# A helical minibinder against SH3 domain-binding glutamic acid-rich-like protein

A surface made of serine, alanine and glycine gives a binder few large side chains to grip. The site considered here, on the metazoan SH3 domain-binding glutamic acid-rich-like protein, consists largely of two serine-rich loops bordered by charged residues. A binder has to fit these loops closely while compensating for the water it displaces from their hydroxyl and backbone groups.

Target sequence: MSGKIVLYFSSASGNQEIKKQQIKIQQVLDGKKIPYTILDISSDADLRTKMRELMDDEKALPPQIFNGDQYCGNFQRFEEAIEEETLEQFLKLE

Starting minibinder, 91 residues: SRQEYITRIQSLISQAEALLPNATAEQKKDINMLIGLLQQLLSEVQNAPVFDAALEKKTKSKADFMQEEVETYREQVAESLAKKGGKKGNQ

A model of the two together, with the target as the first chain:
Amino acid sequence: MSGKIVLYFSSASGNQEIKKQQIKIQQVLDGKKIPYTILDISSDADLRTKMRELMDDEKALPPQIFNGDQYCGNFQRFEEAIEEETLEQFLKLE
Amino acid sequence: SRQEYITRIQSLISQAEALLPNATAEQKKDINMLIGLLQQLLSEVQNAPVFDAALEKKTKSKADFMQEEVETYREQVAESLAKKGGKKGNQ
């Protein structure tokens, strides 16, 4: 079952940790040839609101990873899934 | 309302610049990057031939997002400063 992996990210963040995390997620997904879409929440307030509503967290910051509208997790959970070799399960691809 | 956004972005730049003297080295890296992004947005707004509804919506979204970052850094810098000043030698 193919999923619709979505990376909510910001193109306009000064926070270097956010920028590093966003790059790392892209590098891993690209390297594993997992298709995904990027949604820029800094350029579109409706996307920012949708991300925060789906997470039920008014202050959530990027990056955040979804499969369609289903929340998968943040960068910390993504890294744990890589270390535990459970990335497909984390992305809800099975 | 182009001028209102120009004034708003310039204010955000000034607010971010005001944080630098008390910021840690790591905080300064983030704050200077944010200032650069605000300056890019300012230039885009100032130099656009037309300030249409689409540009205004994008500008508002970015300004709101970066304003949240300025507020976050203000709190972080104040917190770091309070830790350094937790033992006050007043004379």

All structures here are computed, and each effect on binding is a judgement drawn from a modelled interface, with nothing measured. Each step alters the template, meaning the best design so far, and all changes are in the binder.

## Helix 3 and the serine-rich loops

Step 1 makes Ser61Ile and Glu68Asp in binder helix 3. Ser61 hydrogen-bonds to target Arg48 and the backbone of Ser42, Asp44 and Ala45, while Glu68 forms a salt bridge with target Arg52. Predicted binding is greatly reduced, and no reliable complex emerges. A branched isoleucine may crowd the loop, and the shorter aspartate may fall short of the arginine.

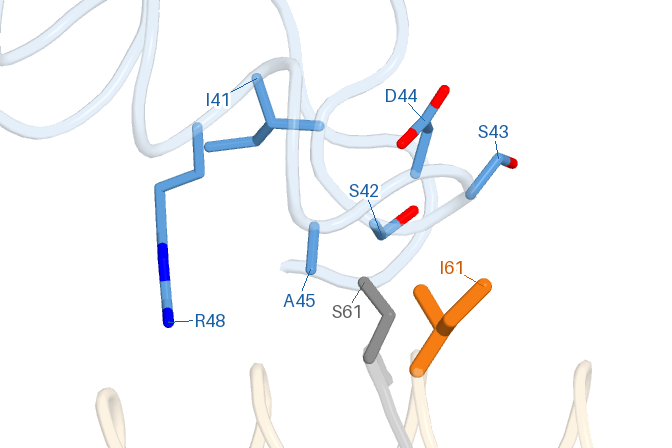
Ser61Ile beside target Ser42, Asp44, Ala45 and Arg48, with the old side chain gray, the new one orange and target residues blue. These views use one predicted model apiece and draw its polar contacts as dashes; only those that persist from model to model count as bonds in the text.

Step 2 combines Leu37Ala, Asp64Asn and Glu69Arg. Leu37, in helix 2, rests against target Ala12 and Ser13, Asp64 grazes target Arg48, and Glu69 hydrogen-bonds to target Ser13 and the Gly14 backbone. The variant ranks far worse and has no dependable placement. Arginine cannot accept hydrogen bonds as a carboxylate does, which may contribute along with the loss of leucine's bulk.

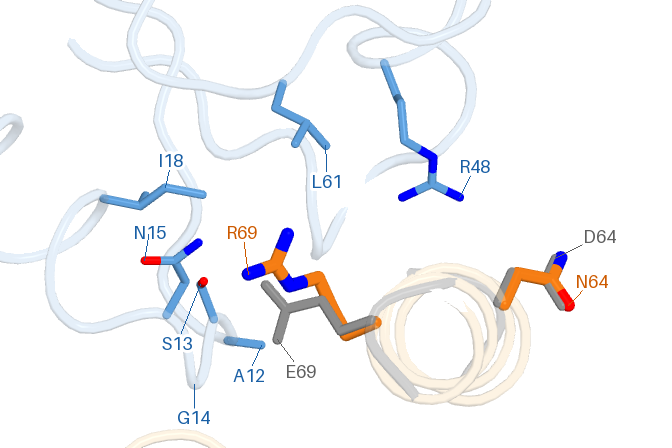
Glu69Arg and Asp64Asn overlaid on the template pose, near target Ser13, Gly14 and Arg48.

Step 3 introduces Phe65Met, Glu68Ser and Glu69Ile. Phe65 lies between the loops, touching target Ser10, Ala12, Ser13, Ile41, Ser42, Arg48 and Pro62, and the glutamates hold target Arg52, Ser13 and Gly14. This design comes out far behind in the prediction. Its pose is uncertain, plausibly because the central ring and the neighboring polar links are removed together.

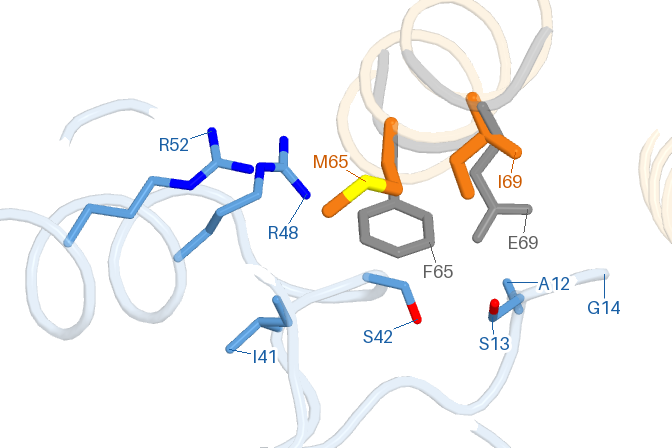
Phe65Met and Glu69Ile overlaid on the template pose, among target Ala12, Ser13, Ile41 and Ser42.

Step 4 makes Asp30Asn, Phe65Met and Glu69Ser. Asp30 meets target Asn15 and hydrogen-bonds to the Gln16 backbone, while Phe65 and Glu69 both touch target Ser13. Predicted binding falls sharply. Asn30 keeps the backbone bond, but Met65 packs only against target Ile41 and Ser42, and Ser69 scarcely reaches target Ser13. Binder Glu68 loses its salt bridge, although binder Lys57 gains one with target Asp44. Poorer coverage of the Ser13 loop is a likely cause.

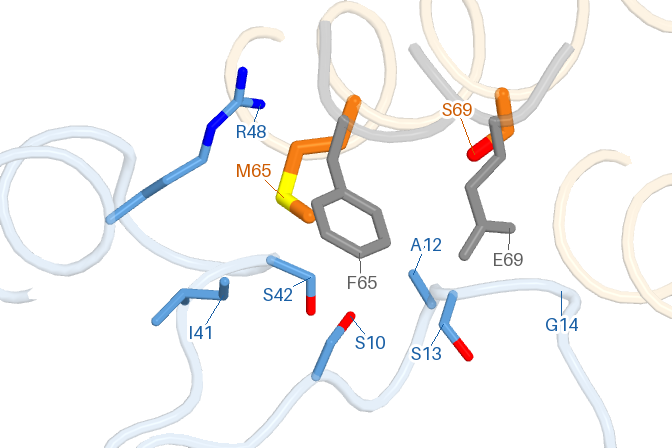
Phe65Met and Glu69Ser with target Ser13, Gly14, Ile41 and Ser42.

Step 5 brings Asp30Tyr, Leu37Tyr and Glu69Gln, replacing residues that together line the target from Ala12 to Gln16. The design ranks far worse, with no trustworthy pose. Two tyrosines may be too bulky here, and glutamine trades one of glutamate's accepting oxygens for a donor group.

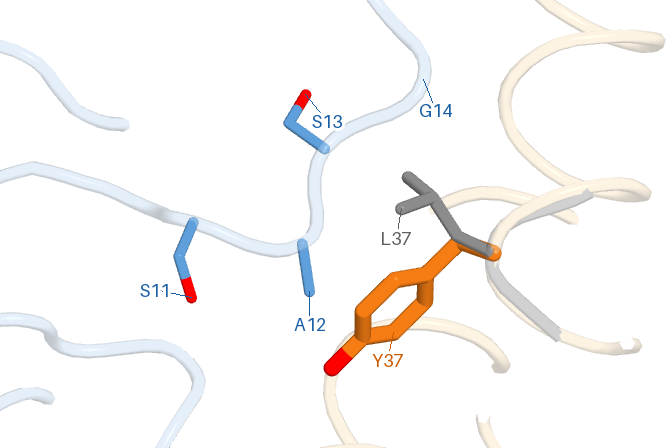
Leu37Tyr overlaid on the template pose, next to target Ser11 through Gly14.

Step 6 pairs Phe65Asp with Tyr73Phe. Phe65 spans both loops, and Tyr73 hydrogen-bonds to the backbone of target Asn15. Predicted binding is much reduced, and the binder's position is unresolved. Burying a small charged group in place of the central ring is probably costly, though the two changes are not tested apart.

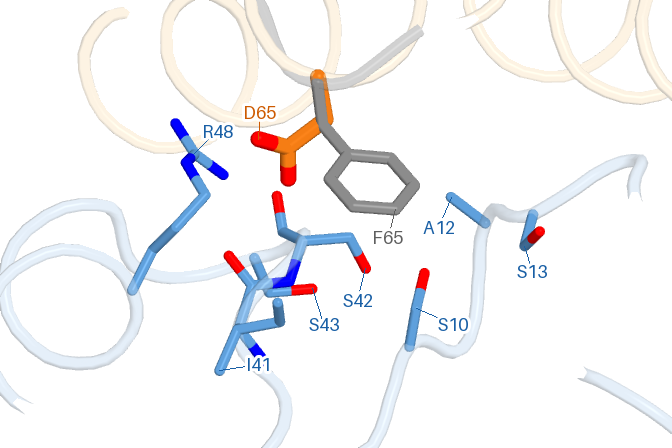
Phe65Asp overlaid on the template pose, between target Ala12, Ser13, Ile41 and Ser42.

In step 7, Ser61His accompanies Phe65Asp, replacing two residues that both contact target Ser42. The variant falls far behind in the prediction and yields no credible complex. Beyond the likely penalty for burying aspartate, histidine may not fit where serine approaches the target backbone. The starting design remains the template.

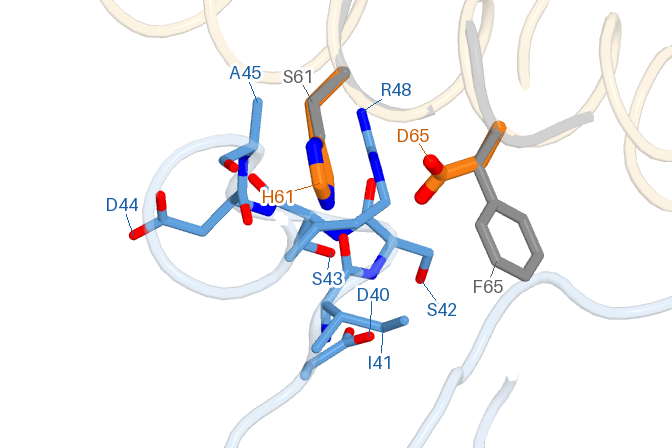
Phe65Asp and Ser61His overlaid on the template pose, along target Asp40 through Ala45.

## The flanks of the central contact

Step 8 makes Ala25Lys, Leu37Phe and Lys62Arg. Ala25 has no stable target contact, Leu37 covers target Ala12 and Ser13, and Lys62 lies against target Ser43 while sharing a main-chain hydrogen bond with Ser42. The design ranks worse. Phe37 keeps leucine's partners and Arg62 adds hydrogen bonds to target Ser11 and Ser43, but binder Ser61 loses its bonds to target Ser42, Asp44 and Arg48. The contacts do not reveal which change is responsible.

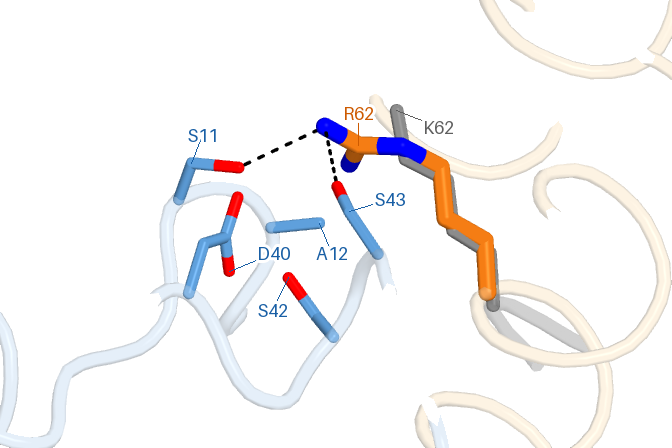
Lys62Arg with target Ser11, Asp40, Ser42 and Ser43.

Step 9 combines Asp30Asn, Lys58Pro and Ser61Phe. Asp30 bonds to the target Gln16 backbone, Lys58 brushes target Ser43, and Ser61 nestles against the same loop. Predicted binding drops steeply, leaving no reliable pose. Proline may disrupt helix 3, and a phenyl ring probably exceeds the room available to serine.

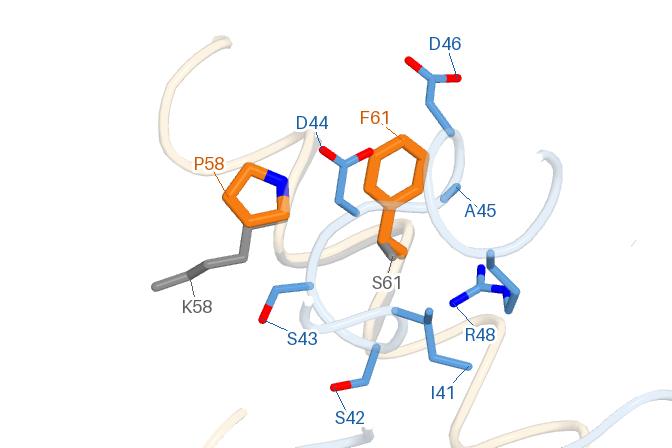
Ser61Phe and Lys58Pro overlaid on the template pose, beside target Ser42 through Asp46.

Step 10 introduces Lys29Gln, Glu68Asn and Glu69Lys. Lys29 only skims target Gln16, whereas Glu68 pairs with target Arg52 and Glu69 bonds to target Ser13 and Gly14. The variant ranks far worse and cannot be placed with confidence. Removing both acids and adding a positive charge probably suits neither the arginine nor the loop's hydrogen-bond donors.

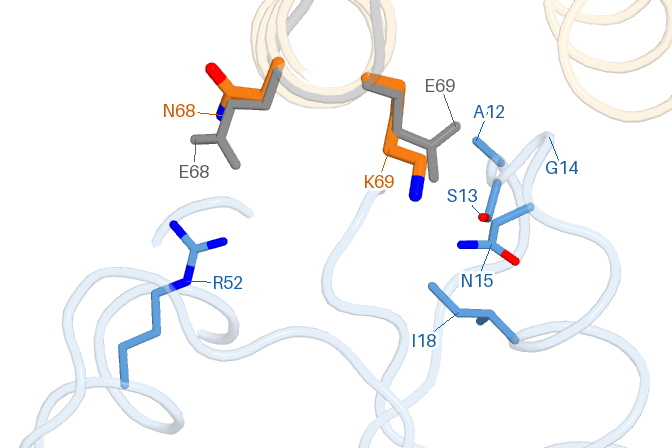
Glu69Lys and Glu68Asn overlaid on the template pose, facing target Ser13, Gly14 and Arg52.

## Helix 2 and the arginine edge

Step 11 makes Asp30Met and Met33Ala in helix 2, where Asp30 engages target Asn15 and Gln16 and Met33 covers target Gly14. Predicted binding is greatly reduced. Met30 still touches Asn15 and Ala33 still touches Gly14, but the bond to the Gln16 backbone is gone. Binder Ser61 also loses its bond to target Arg48, and binder Lys62 its packing against target Ser43. A missing polar anchor and a thinner side chain over the glycine may together loosen the fit.

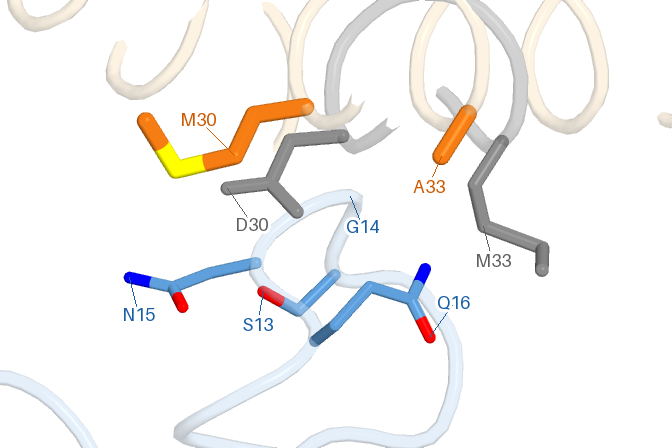
Asp30Met and Met33Ala along target Ser13 through Gln16.

Step 12 pairs Ser61Lys with Glu68Arg, at positions that bond to target Arg48 and Arg52 respectively. The design comes out far behind in the prediction, without a dependable pose. Both changes direct positive charge toward arginines, so repulsion is a reasonable explanation, perhaps with crowding at position 61.

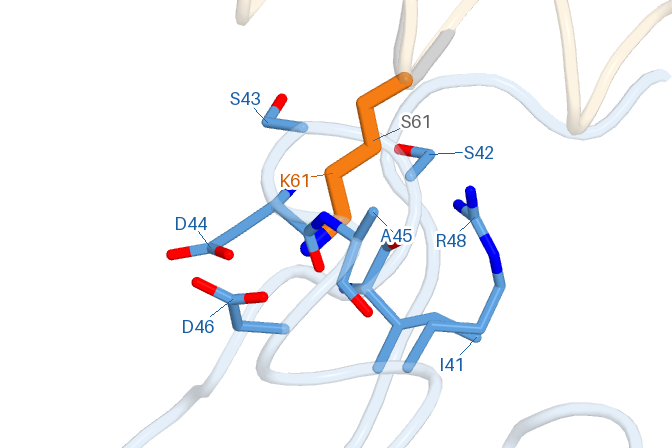
Ser61Lys overlaid on the template pose, near target Ser42, Asp44, Ala45 and Arg48.

Step 13 makes Leu34Ala and Asp64Glu, replacing residues that lightly touch target Gly14 and Arg48 respectively. Predicted binding is essentially unchanged. Ala34 remains marginal, the longer Glu64 forms a salt bridge with Arg48, and binder Lys57 pairs with target Asp44. Such ion pairs may yield little if water competes for them at the rim. Neither change is carried forward.

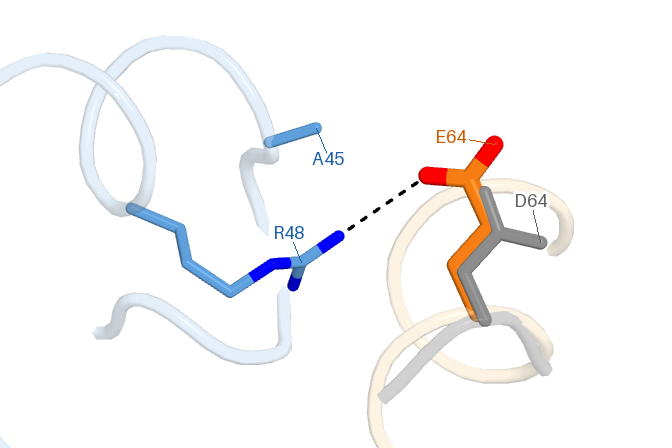
Asp64Glu with target Ala45 and Arg48.

Step 14 applies Phe65Ala and Glu68Gln to the ring between the loops and the partner of target Arg52. The variant ranks far worse, and its placement is uncertain. Alanine probably leaves a gap, while glutamine retains glutamate's length without its charge. The template is still the starting design.

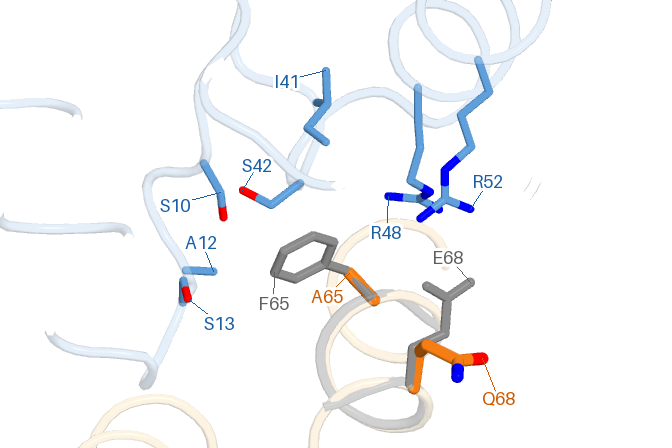
Phe65Ala and Glu68Gln overlaid on the template pose, with target Ala12, Ile41, Arg48 and Arg52.

## Around target Ser42 and Ser43

Step 15 combines Lys58Tyr and Lys62Arg. Lys58 hardly reaches target Ser43, while Lys62 rests against it and bonds to Ser42 through the main chain. Predicted binding is improved, and both changes enter the template.

Tyr58 now lies against target Ser43. Arg62 keeps the main-chain bond, touches target Ala12, and hydrogen-bonds to target Ser43 and to both the side chain and backbone of Ser11. Salt bridges also form from binder Lys57 to target Asp44 and from binder Glu68 to target Arg48, while binder Ser61 loses the same bonds as in step 8. Arginine's branched tip may tie the loops together while tyrosine broadens the contact. Because Lys62Arg also appears in step 8, which ranks worse, the gain can be assigned only to the pair.

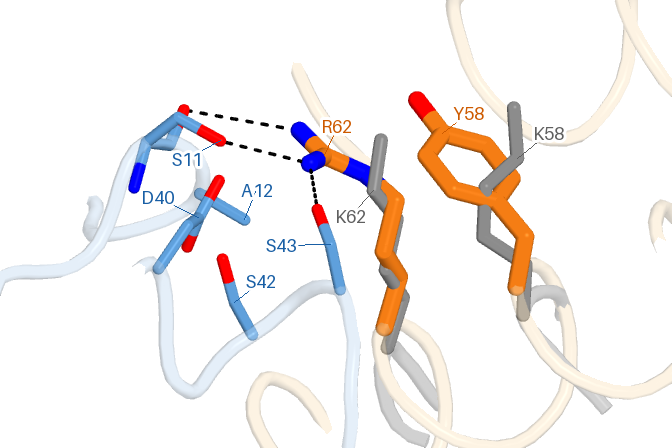
Lys62Arg and Lys58Tyr with target Ser11, Ala12, Ser42 and Ser43.

Step 16 makes Phe65Trp and Glu68Asp in the new template, where Phe65 still spans the loops and Glu68 pairs with target Arg48 and Arg52. The design ranks far worse and gives no reliable complex. Both changes preserve chemical class, which suggests a problem of size: tryptophan may be too large, aspartate too short, or both.

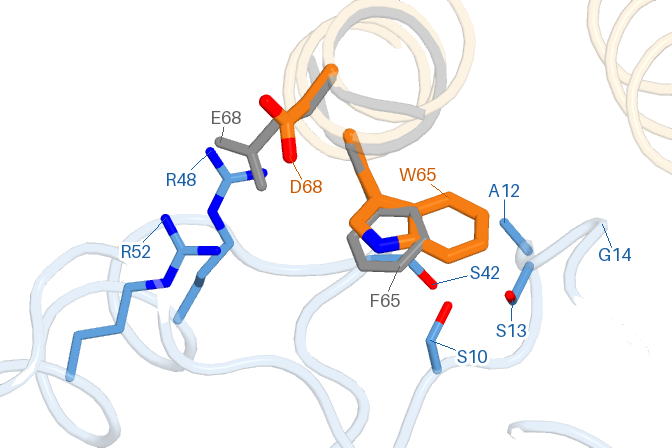
Phe65Trp and Glu68Asp overlaid on the template pose, near target Ser13, Ser42, Arg48 and Arg52.

## Around target Gly14

Step 17 pairs Met33Leu with Tyr58His. Met33 covers target Gly14, and Tyr58 leans on target Ser43. Predicted binding is sharply reduced, so the template stays as it is. Leu33 contacts target Gly14 and Lys19, but His58 only grazes target Ser42 and Ser43. Binder Asp30 gains a hydrogen bond to target Gln16 while losing its packing there and at Asn15. Weaker coverage of Ser43 by the smaller ring may contribute, although that change is not isolated.

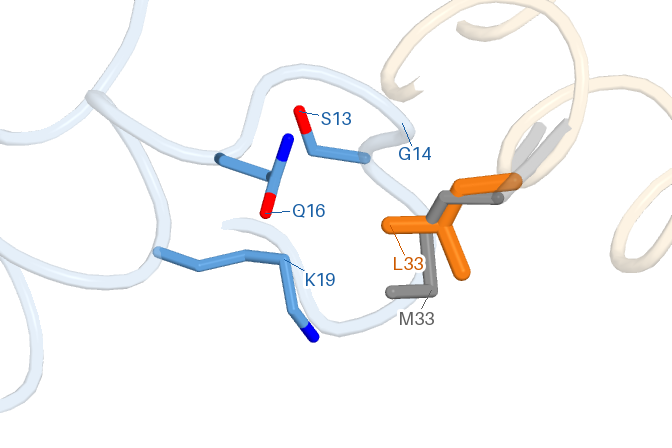
Met33Leu with target Gly14, Gln16 and Lys19.

Step 18 introduces Met33Leu, Leu37His and Tyr73Phe. Met33 sits over target Gly14, Leu37 meets target Ala12 and Ser13, and Tyr73 in this template only brushes target Gly14 and Asn15. The variant comes out ahead in the prediction, and all three changes are kept.

Leu33 touches target Gly14 and Gln16, His37 preserves the earlier packing and adds a hydrogen bond to the target Ser13 backbone, and Phe73 settles against Gly14. Glycine leaves the main chain accessible, so close nonpolar contact combined with a backbone bond plausibly suits this loop. The share due to each change is unknown.

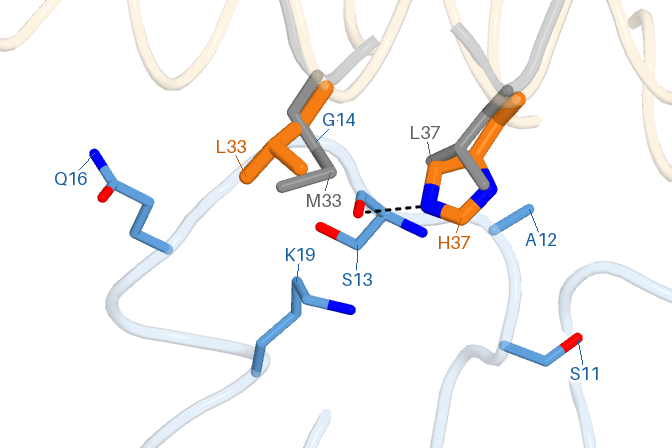
Leu37His and Met33Leu with target Ala12, Ser13, Gly14 and Gln16.

## The interface as a whole

The best design is that of step 18, which carries Met33Leu, Leu37His, Lys58Tyr, Lys62Arg and Tyr73Phe and ranks far better than the start in predicted binding.

Final sequence: SRQEYITRIQSLISQAEALLPNATAEQKKDINLLIGHLQQLLSEVQNAPVFDAALEKYTKSRADFMQEEVETFREQVAESLAKKGGKKGNQ

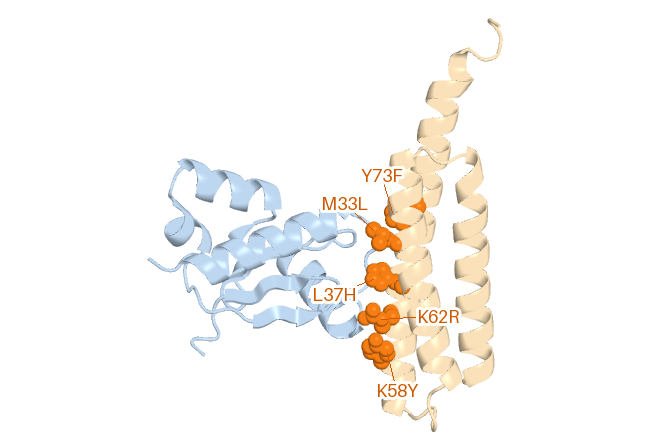
The final complex, with the target pale blue, the binder pale orange and side chains that differ from the start as orange spheres.

The predictions favor a helix 3 with phenylalanine at 65 between the loops, a small polar serine at 61, and glutamates at 68 and 69. The first glutamate reaches target Arg48 and Arg52, and the second bonds to target Ser13 and the Gly14 backbone. Every variant altering one of these four positions ranks far worse, although always in company with another change. Tyrosine at 58 and arginine at 62 are favored together around target Ser43, and in the final model the arginine also reaches target Ser11 and Asp40.

Along target Ala12 to Gln16, the predictions favor aspartate at binder position 30 and histidine at 37 for backbone hydrogen bonds, combined with leucine at 33 and phenylalanine at 73 over Gly14. An added salt bridge from position 64 brings no evident gain in the one pairing tried. The changes to avoid, on this evidence, are bulk at 61, a smaller, larger or charged replacement at 65, shortened, neutral or positive side chains at 68 and 69, and proline within helix 3.